Biochemist: The target is the enamine deaminase RidA from unclassified Deltaproteobacteria: MRKSIGKVYHAGGRMPWGEGAVARGTFVFLSGTTGRDPETDLCPPSMGEQTLMCWDRIKESLEKVGTSCKNIVQRVTYVTDMDEWFSHGLLFQNRWMAKNCPELLDDEPGSALIGVTRLALREMKVEIMVVAVIPE

The starting design is a 69-residue minibinder: SEIREVFEEFLRNPRLLRANFYGMKEIARRYLGEEDLEELIRVSREGSPEELEEELKRLVRKYIEKVER

A model of the two together, with the target as the first chain:
């Protein structure tokens, strides 16, 4: 079972995160996922491309254990440049979600967005860490 | 540009356009100016869904023009 606590509104505008989720089942705690391509060990140059890489890798990891992105209950996004996130990364994330997991656009997980000075490698611009459930 | 392509898709898909409301609010705050930000907030609070959609489209087009000159 995965159930949203509710949608979040500020001054009548829908926010891109949910209040949180209640879940029962087997929980999946993924490591933070970066835009580093596991085949080449390189990051694409833009934050949007790195964000797509993050989500492709998260999707694959969840599928390996019999769940999917719609069962994500918590998401933390770490970015090295908040301006680049809102003008680039977020747009690519929303497009990815519409194609691959529209349920997350409609019923967002509990979320945090955090700016950091650096990630593990200088070229890394975004890292996404998720918790999902294999629902009962 | 790749940003233009993403936003052109948003203009053709109202669901994506509305899903990017928060992103457009932050773009307006950072790159378009206080008047555009205040109008978006006003329309989101007081306007119809159709008025909000049109305001979002206006801002998307304005931002594309600003970054691609």
């Amino acid at each position: 079972m995965r159930k949203s606590i509710g949608k979040v509104y500020h001054a009548g505008g829908r926010m891109p995160w949910g209040e949180g989720a209640v879940a029962r089942g087997t929980f999946v705690f993924l490591s933070g996922t970066t835009g580093r391509d596991p085949e080449t060990d390189l990051c694409p140059p833009s934050m949007g491309e790195q964000t797509l890489m993050c989500w492709d890798r998260i999707k694959e990891s969840l599928e390996k254990v019999g769940t999917s992105c719609k069962n994500i209950v918590q998401r933390v996004t770490y970015v090295t440049d908040m301006d680049e996130w809102f003008s680039h990364g977020l747009l690519f994330q929303n497009r990815w979600m519409a194609k691959n997991c529209p349920e997350l656009l409609d019923d967002e997980p509990g979320s945090a967005l955090i700016g950091v000075t650096r990630l593990a490698l200088r070229e890394m611009k975004v890292e996404i860490m998720v918790v999902a459930v294999i629902p009962e | 540009s790749e940003i233009r392509e993403v936003f052109e898709e948003f203009l053709r898909n109202p669901r994506l356009l509305r899903a990017n409301f928060y992103g457009m609010k932050e773009i307006a705050r950072r790159y378009l100016g206080e008047e555009d930000l205040e109008e978006l907030i006003r329309v989101s609070r007081e306007g119809s869904p159709e008025e909000l959609e049109e305001e979002l489209k206006r801002l998307v087009r304005k931002y594309i023009e600003k970054v691609e000159r």

Where do they meet?

Structural biologist: The binder's first two helices cover a mostly helical stretch of the target, with hydrophobic Phe86, Leu91 and Phe92 among polar Asp83, Asn94, Arg95 and Asp106. They also reach the target loop around Gly13 and Met15. Every structure and outcome here is a computed prediction, with no laboratory measurement behind it.

Biochemist: Will the target be bound less tightly after changing the binder's glutamate 26 to valine and arginine 30 to tryptophan?

Structural biologist: No, about equally tightly by prediction, so the parent sequence stays. Val26 keeps the contact with target Phe86. Trp30 trades a salt bridge to target Asp83 for packing against Met82, Asp83 and Phe86, perhaps an even exchange.

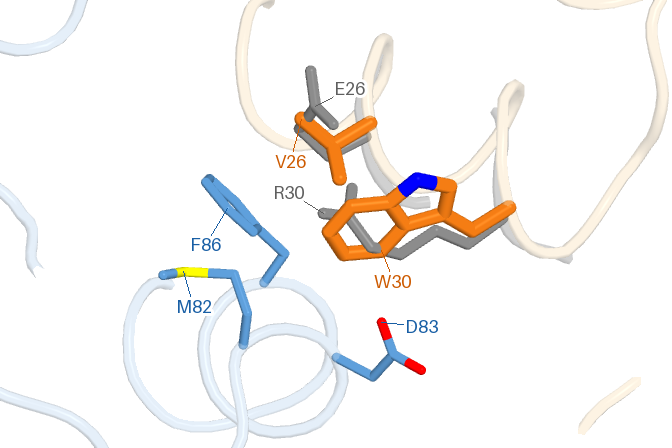
Arginine 30 to tryptophan and glutamate 26 to valine by target Met82, Asp83 and Phe86, with old side chains gray, new ones orange and target residues blue. Here and below, any dashes link polar atoms that lie close in one sampled model; the discussion ignores those that don't recur across predictions.

Biochemist: Would leucine 11 to methionine, glycine 23 to alanine and tyrosine 31 to lysine be expected to raise or lower binding?

Structural biologist: Raise it, most likely, and this variant becomes the parent sequence. Ala23 rests on target Leu90, which glycine only grazes, and Lys31 forms a salt bridge with target Asp83. Position 11 makes no steady contact either way. Both new contacts may help, but their effects can't be separated.

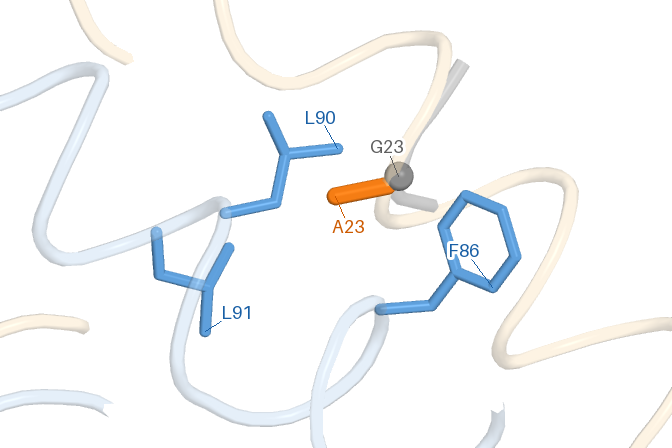
Glycine 23 to alanine by target Phe86, Leu90 and Leu91.

Biochemist: Should phenylalanine 10 to isoleucine with arginine 15 to glutamine be avoided?

Structural biologist: No, predicted binding rises sharply, and both carry forward. Ile10 keeps target Leu91 but leaves Arg95, while Gln15 swaps a salt bridge to target Asp106 for contact with Leu105. Binder Phe21 also gains target Met15. These shifts don't readily explain so large a gain.

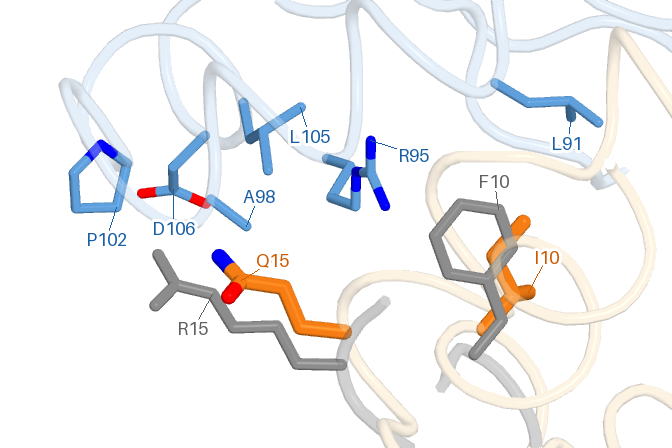
Arginine 15 to glutamine and phenylalanine 10 to isoleucine by target Leu91, Arg95, Leu105 and Asp106.

Biochemist: Should phenylalanine 7 to leucine and tyrosine 22 to glutamine go into affinity maturation?

Structural biologist: Yes; they seem to boost modelled binding and join the parent sequence. Leu7 largely withdraws from target Leu91, and Gln22 loses target Trp17 while keeping Met15, Pro16 and Phe86. The benefit may lie elsewhere: binder Gln15 and Tyr63 gain hydrogen bonds to target Asp106 and the Ser87 backbone, respectively.

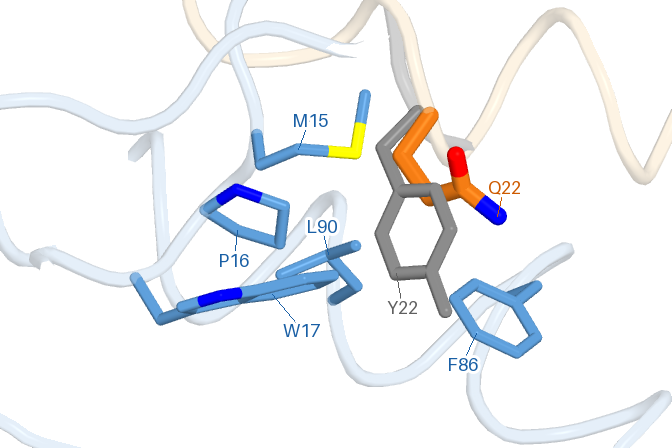
Tyrosine 22 to glutamine by target Met15, Pro16, Trp17 and Phe86.

Biochemist: Would glutamate 2 to aspartate, glutamate 9 to arginine and phenylalanine 21 to tyrosine be worth keeping?

Structural biologist: No, predicted binding declines. In the parent sequence, Glu9 forms salt bridges with target Arg95 and Lys99; Arg9 instead puts a positive charge beside Arg95, a plausible penalty. Asp2 also loses most of its packing, while Tyr21 retains the ring's contacts.

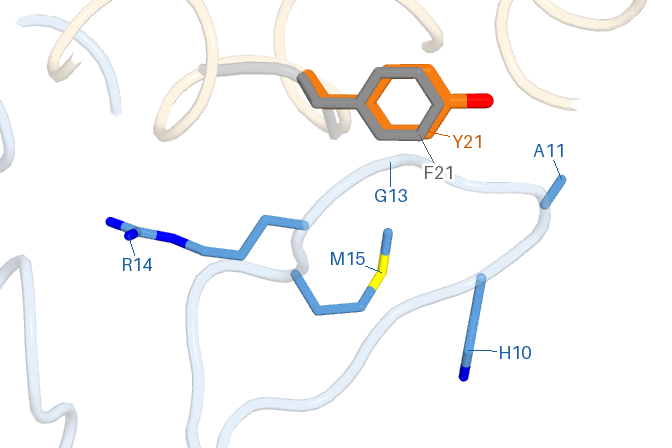
Phenylalanine 21 to tyrosine by target Gly13 and Met15.

Biochemist: Will the target be held less tightly after isoleucine 3 to serine and phenylalanine 21 to leucine?

Structural biologist: Yes, less tightly, the prediction says. Ser3 replaces packing against target His88 and Phe92 with a hydrogen bond to His88, and Leu21 loses target Gly13 and Met15. Reduced hydrophobic coverage at either spot could be responsible.

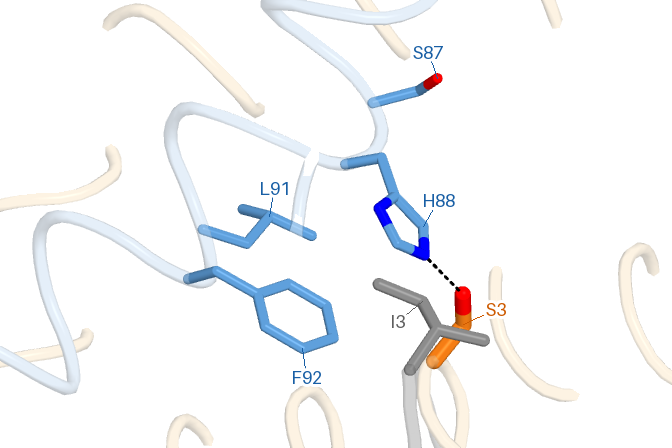
Isoleucine 3 to serine by target His88 and Phe92.

Biochemist: Would glutamate 9 to lysine with serine 44 to threonine raise or lower expected binding?

Structural biologist: Lower it, most likely by a lot. The variant can't be placed reliably on the target, so its contacts are unknown. Reversing the charge presumably breaks Glu9's salt bridges, and branched threonine might disturb Ser44's hydrogen bond to the target's Ala11 backbone.

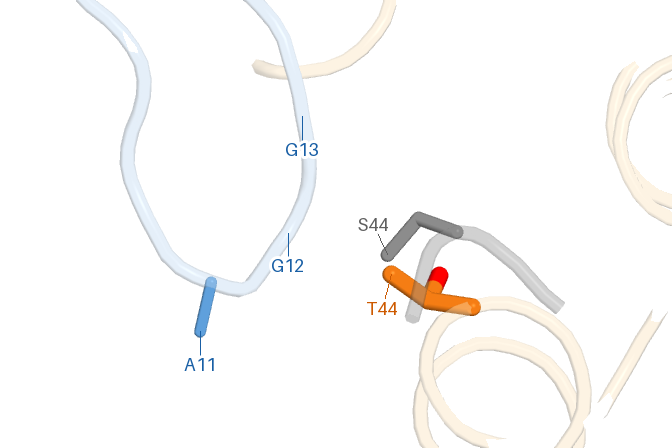
Serine 44 to threonine by target Ala11, Gly12 and Gly13.

Biochemist: Should isoleucine 3 to leucine with lysine 31 to arginine be avoided?

Structural biologist: Not necessarily; the pair is predicted to be neutral, and the parent sequence stands. Leu3 covers target His88 and Phe92 as isoleucine does. Lys31 now lies against target Ser87, and Arg31 hydrogen-bonds to that same residue.

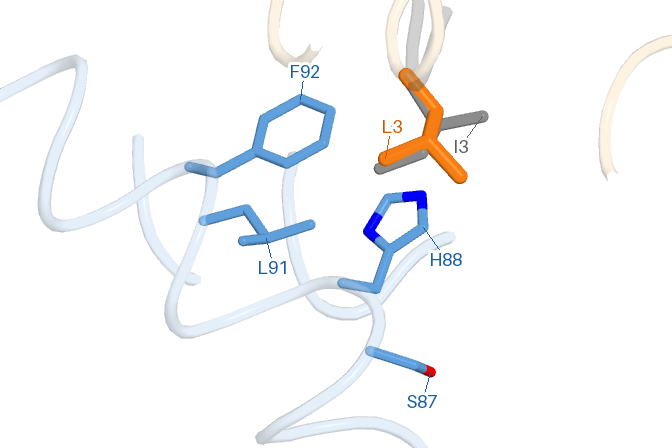
Isoleucine 3 to leucine by target His88 and Phe92.

Biochemist: Should a variant taking glutamate 9, phenylalanine 21 and isoleucine 41 each to tryptophan go into affinity maturation?

Structural biologist: No; it seems to undermine computed binding badly. Trp9 lies across target Arg95, Ala98 and Lys99 but cannot form salt bridges. Trp21 shifts from target Gly13 and Met15 to Gly12, and Trp41 gains target Ala11 and Gly12. The added bulk apparently can't replace what is lost.

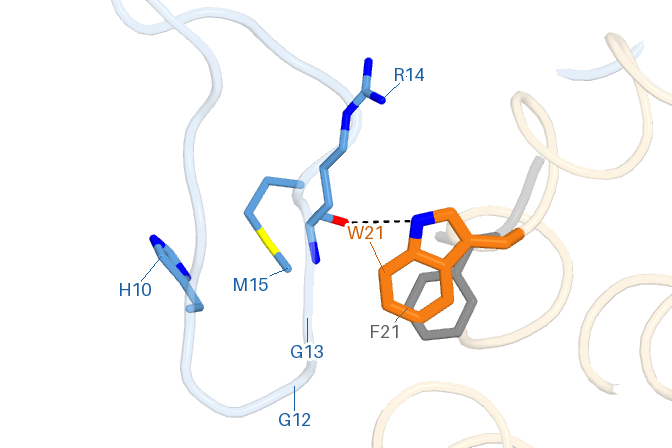
Phenylalanine 21 to tryptophan by target Gly12, Gly13 and Met15.

Biochemist: Would glutamate 2 to methionine and serine 44 to glycine be worth keeping?

Structural biologist: Yes, predicted binding improves, and both enter the parent sequence. Met2 still touches target Glu49 and Phe92, but without a negative charge beside Glu49, which probably relieves repulsion. Gly44 gives up the hydrogen bond to target Ala11, so that bond looks dispensable here. Neither substitution is tested alone.

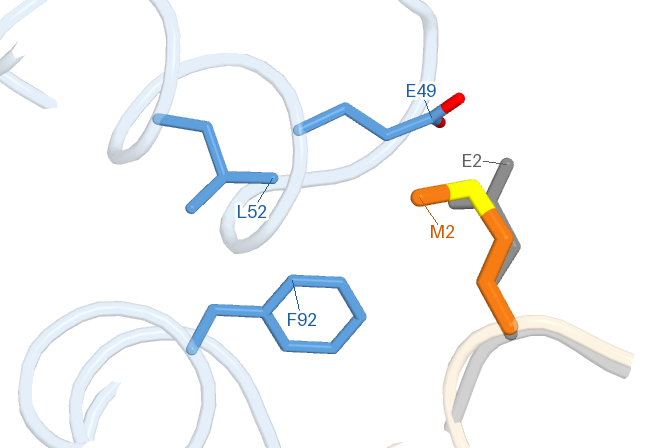
Glutamate 2 to methionine by target Glu49, Leu52 and Phe92.

Biochemist: Will binding be less tight after isoleucine 3 to leucine and arginine 30 to asparagine?

Structural biologist: No, about equally tight as modelled, and neither is adopted. Leu3 keeps isoleucine's partners, while Asn30 replaces the salt bridge to target Asp83 with a hydrogen bond, apparently an adequate substitute.

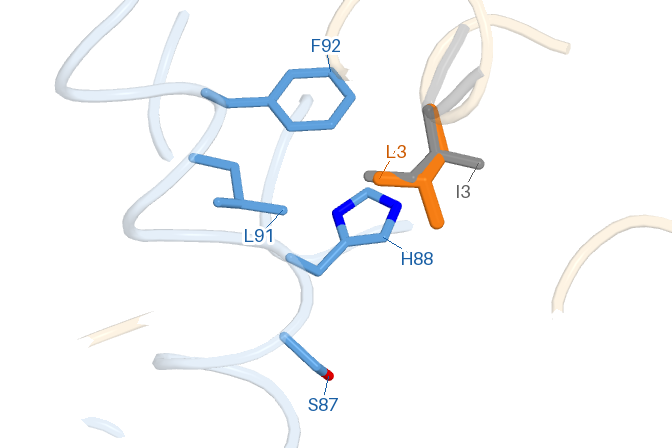
Isoleucine 3 to leucine by target Ser87, His88, Leu91 and Phe92.

Biochemist: Which way would leucine 16 to alanine with arginine 45 to lysine be expected to move binding?

Structural biologist: Down, most likely, and steeply. Alanine seems too short to reproduce Leu16's packing against target Asn94 and Ala98. Lys45 keeps the charge but loses Arg45's packing and backbone-to-backbone hydrogen bond with target Ala11. Either loss could matter.

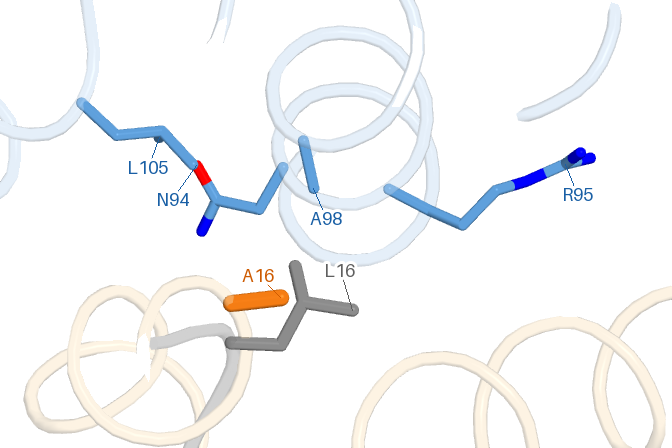
Leucine 16 to alanine by target Asn94, Ala98 and Leu105.

Biochemist: Should arginine 30 to asparagine with valine 67 to isoleucine be avoided?

Structural biologist: Not necessarily; predicted binding holds level, so the parent sequence stays. Asn30 again hydrogen-bonds to target Asp83 in place of the salt bridge. Position 67, in the fourth helix, has no lasting target contact with either side chain.

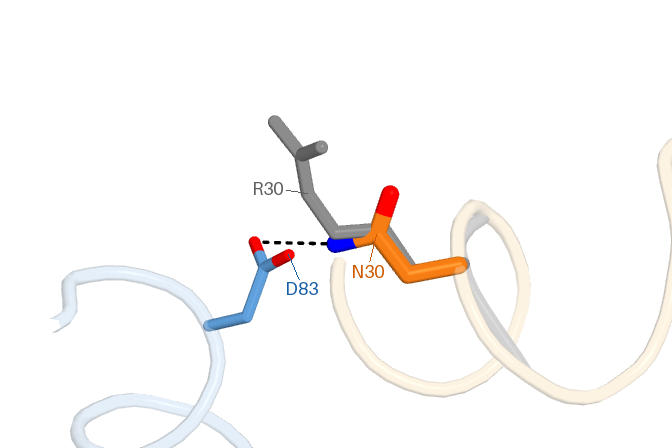
Arginine 30 to asparagine by target Asp83.

Biochemist: Do valine 6 to phenylalanine, alanine 23 to valine and arginine 45 to histidine belong in affinity maturation?

Structural biologist: No; they seem to weaken modelled binding severely, and no trustworthy complex emerges. In the parent sequence, Val6 sits against target Leu91, Phe92 and Arg95, and Ala23 against target Leu90. Larger side chains may not fit there, and His45 may disturb the contact with target Ala11.

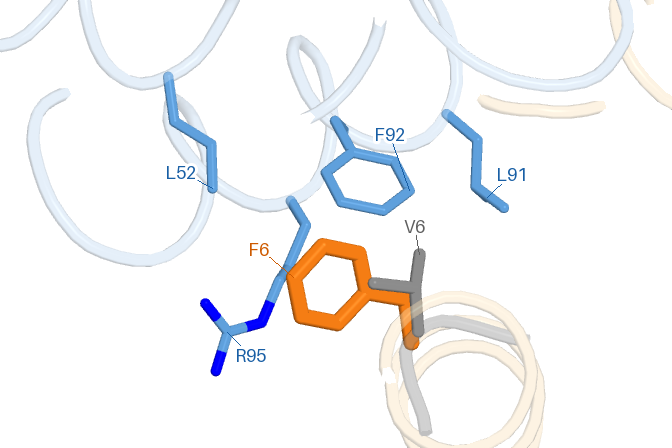
Valine 6 to phenylalanine by target Leu91, Phe92 and Arg95.

Biochemist: Would isoleucine 3 to leucine with valine 67 to isoleucine be worth keeping?

Structural biologist: Not especially; computed binding barely changes, and both are left out. Position 3 still covers target His88 and Phe92, and position 67 remains without a steady partner.

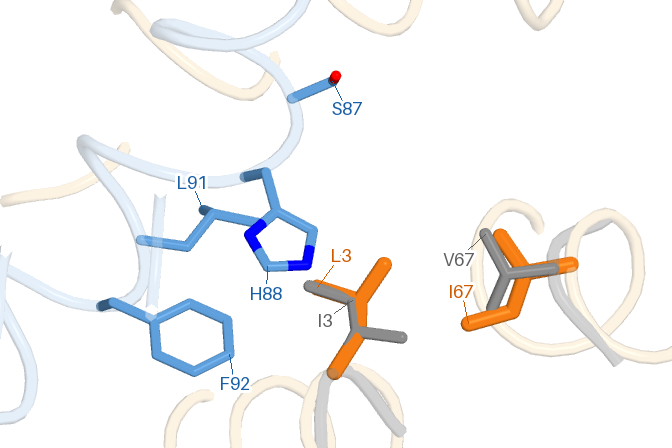
Isoleucine 3 to leucine and valine 67 to isoleucine, with target His88 and Phe92.

Biochemist: Will the target be bound less tightly after valine 6 to leucine, leucine 16 to isoleucine and arginine 18 to serine?

Structural biologist: Yes, far less tightly by prediction. Leu6 keeps valine's partners, Ile16 shifts from target Asn94 to Arg95 while retaining Ala98, and Ser18 loses a glancing contact with target Arg14. Binder Ile3 and Lys31 also lose target Phe92 and Ser87, respectively. Exact shape may matter, though these modest shifts don't fully explain the drop.

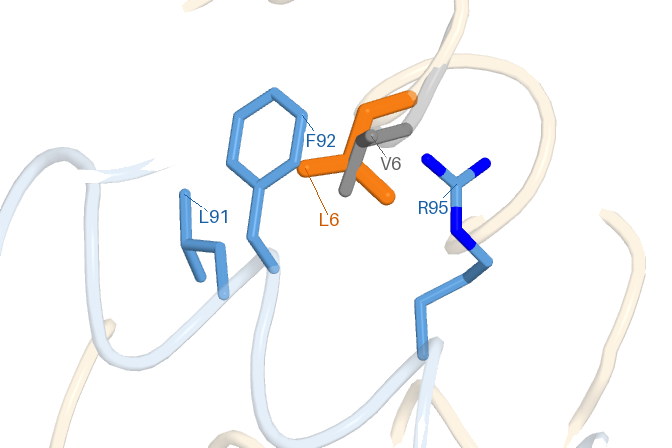
Valine 6 to leucine by target Leu91, Phe92 and Arg95.

Biochemist: Would alanine 23 to glutamate with arginine 45 to aspartate raise or lower expected binding?

Structural biologist: Lower it greatly, most likely. With no dependable bound arrangement, I can only infer why. Glu23 would bring a charge against hydrophobic target Leu90, and Asp45 might unsettle the backbone pairing with target Ala11.

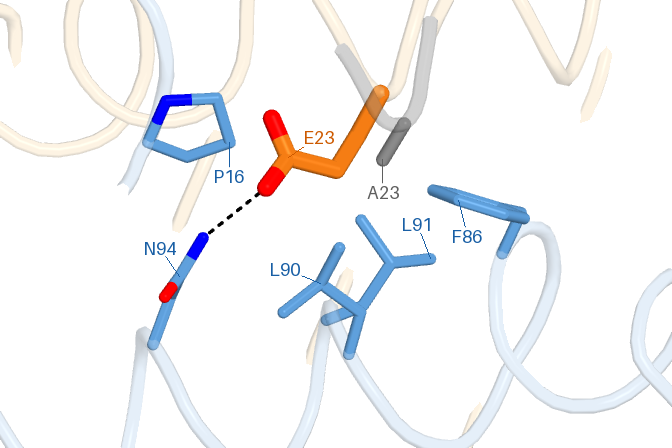
Alanine 23 to glutamate by target Phe86, Leu90 and Leu91.

Biochemist: Should alanine 23 to tryptophan with arginine 45 to tryptophan be avoided?

Structural biologist: Yes, predicted binding drops heavily, again without a reliable placement. Tryptophan may be too large for alanine's place against target Leu90, or for arginine's beside target Ala11. Every variant that replaces Ala23 also replaces Arg45, so the blame can't be divided.

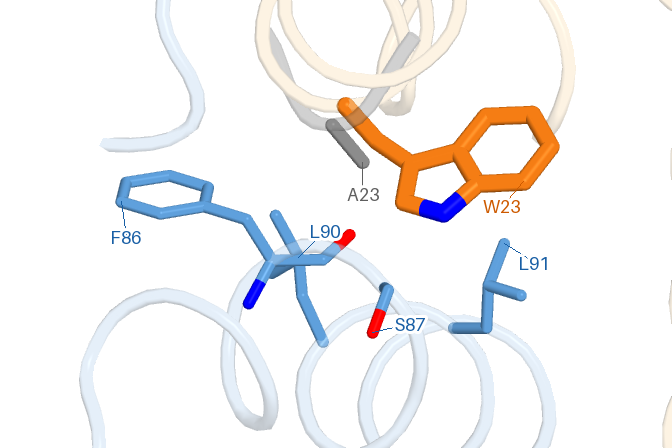
Alanine 23 to tryptophan by target Phe86, Ser87, Leu90 and Leu91.

Biochemist: Which design comes out best overall?

Structural biologist: The parent sequence that gains Met2 and Gly44, on top of Leu7, Ile10, Met11, Gln15, Gln22, Ala23 and Lys31. It is predicted to bind far better than the start, with a confidently modelled interface: SMIREVLEEIMRNPQLLRANFQAMKEIARRKLGEEDLEELIRVGREGSPEELEEELKRLVRKYIEKVER

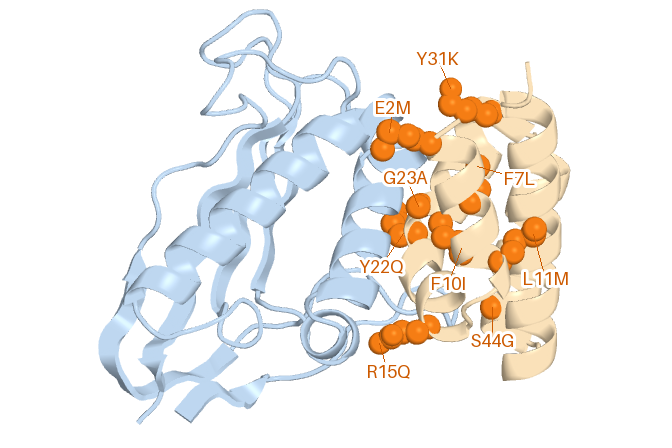
The final complex, with the target pale blue, the binder pale orange and side chains that differ from the start as orange spheres.

Biochemist: So what does this target want from a binder?

Structural biologist: The predictions favor closely fitted hydrophobic side chains and matched charges, though substitutions come in groups, so single-position lessons are inferences. On the first helix, they favor uncharged Met2 beside target Glu49, isoleucine or leucine at position 3, Val6 and Ile10 over target Leu91, and acidic Glu9 facing target Arg95.

On the second helix, they favor polar Gln15 by target Asp106, Leu16 and hydrogen-bonding Asn20 at target Asn94, Phe21 and Gln22 against target Met15, and small Ala23 on target Leu90. Positions 30 and 31 seem more tolerant. Farther along, binder Arg45 and Tyr63 hydrogen-bond to the target backbone at Ala11 and Ser87.

The predictions disfavor variants that put a positive charge at binder position 9, enlarge Val6 or Ala23, or replace Leu16, Phe21 or Arg45, even with a close chemical relative.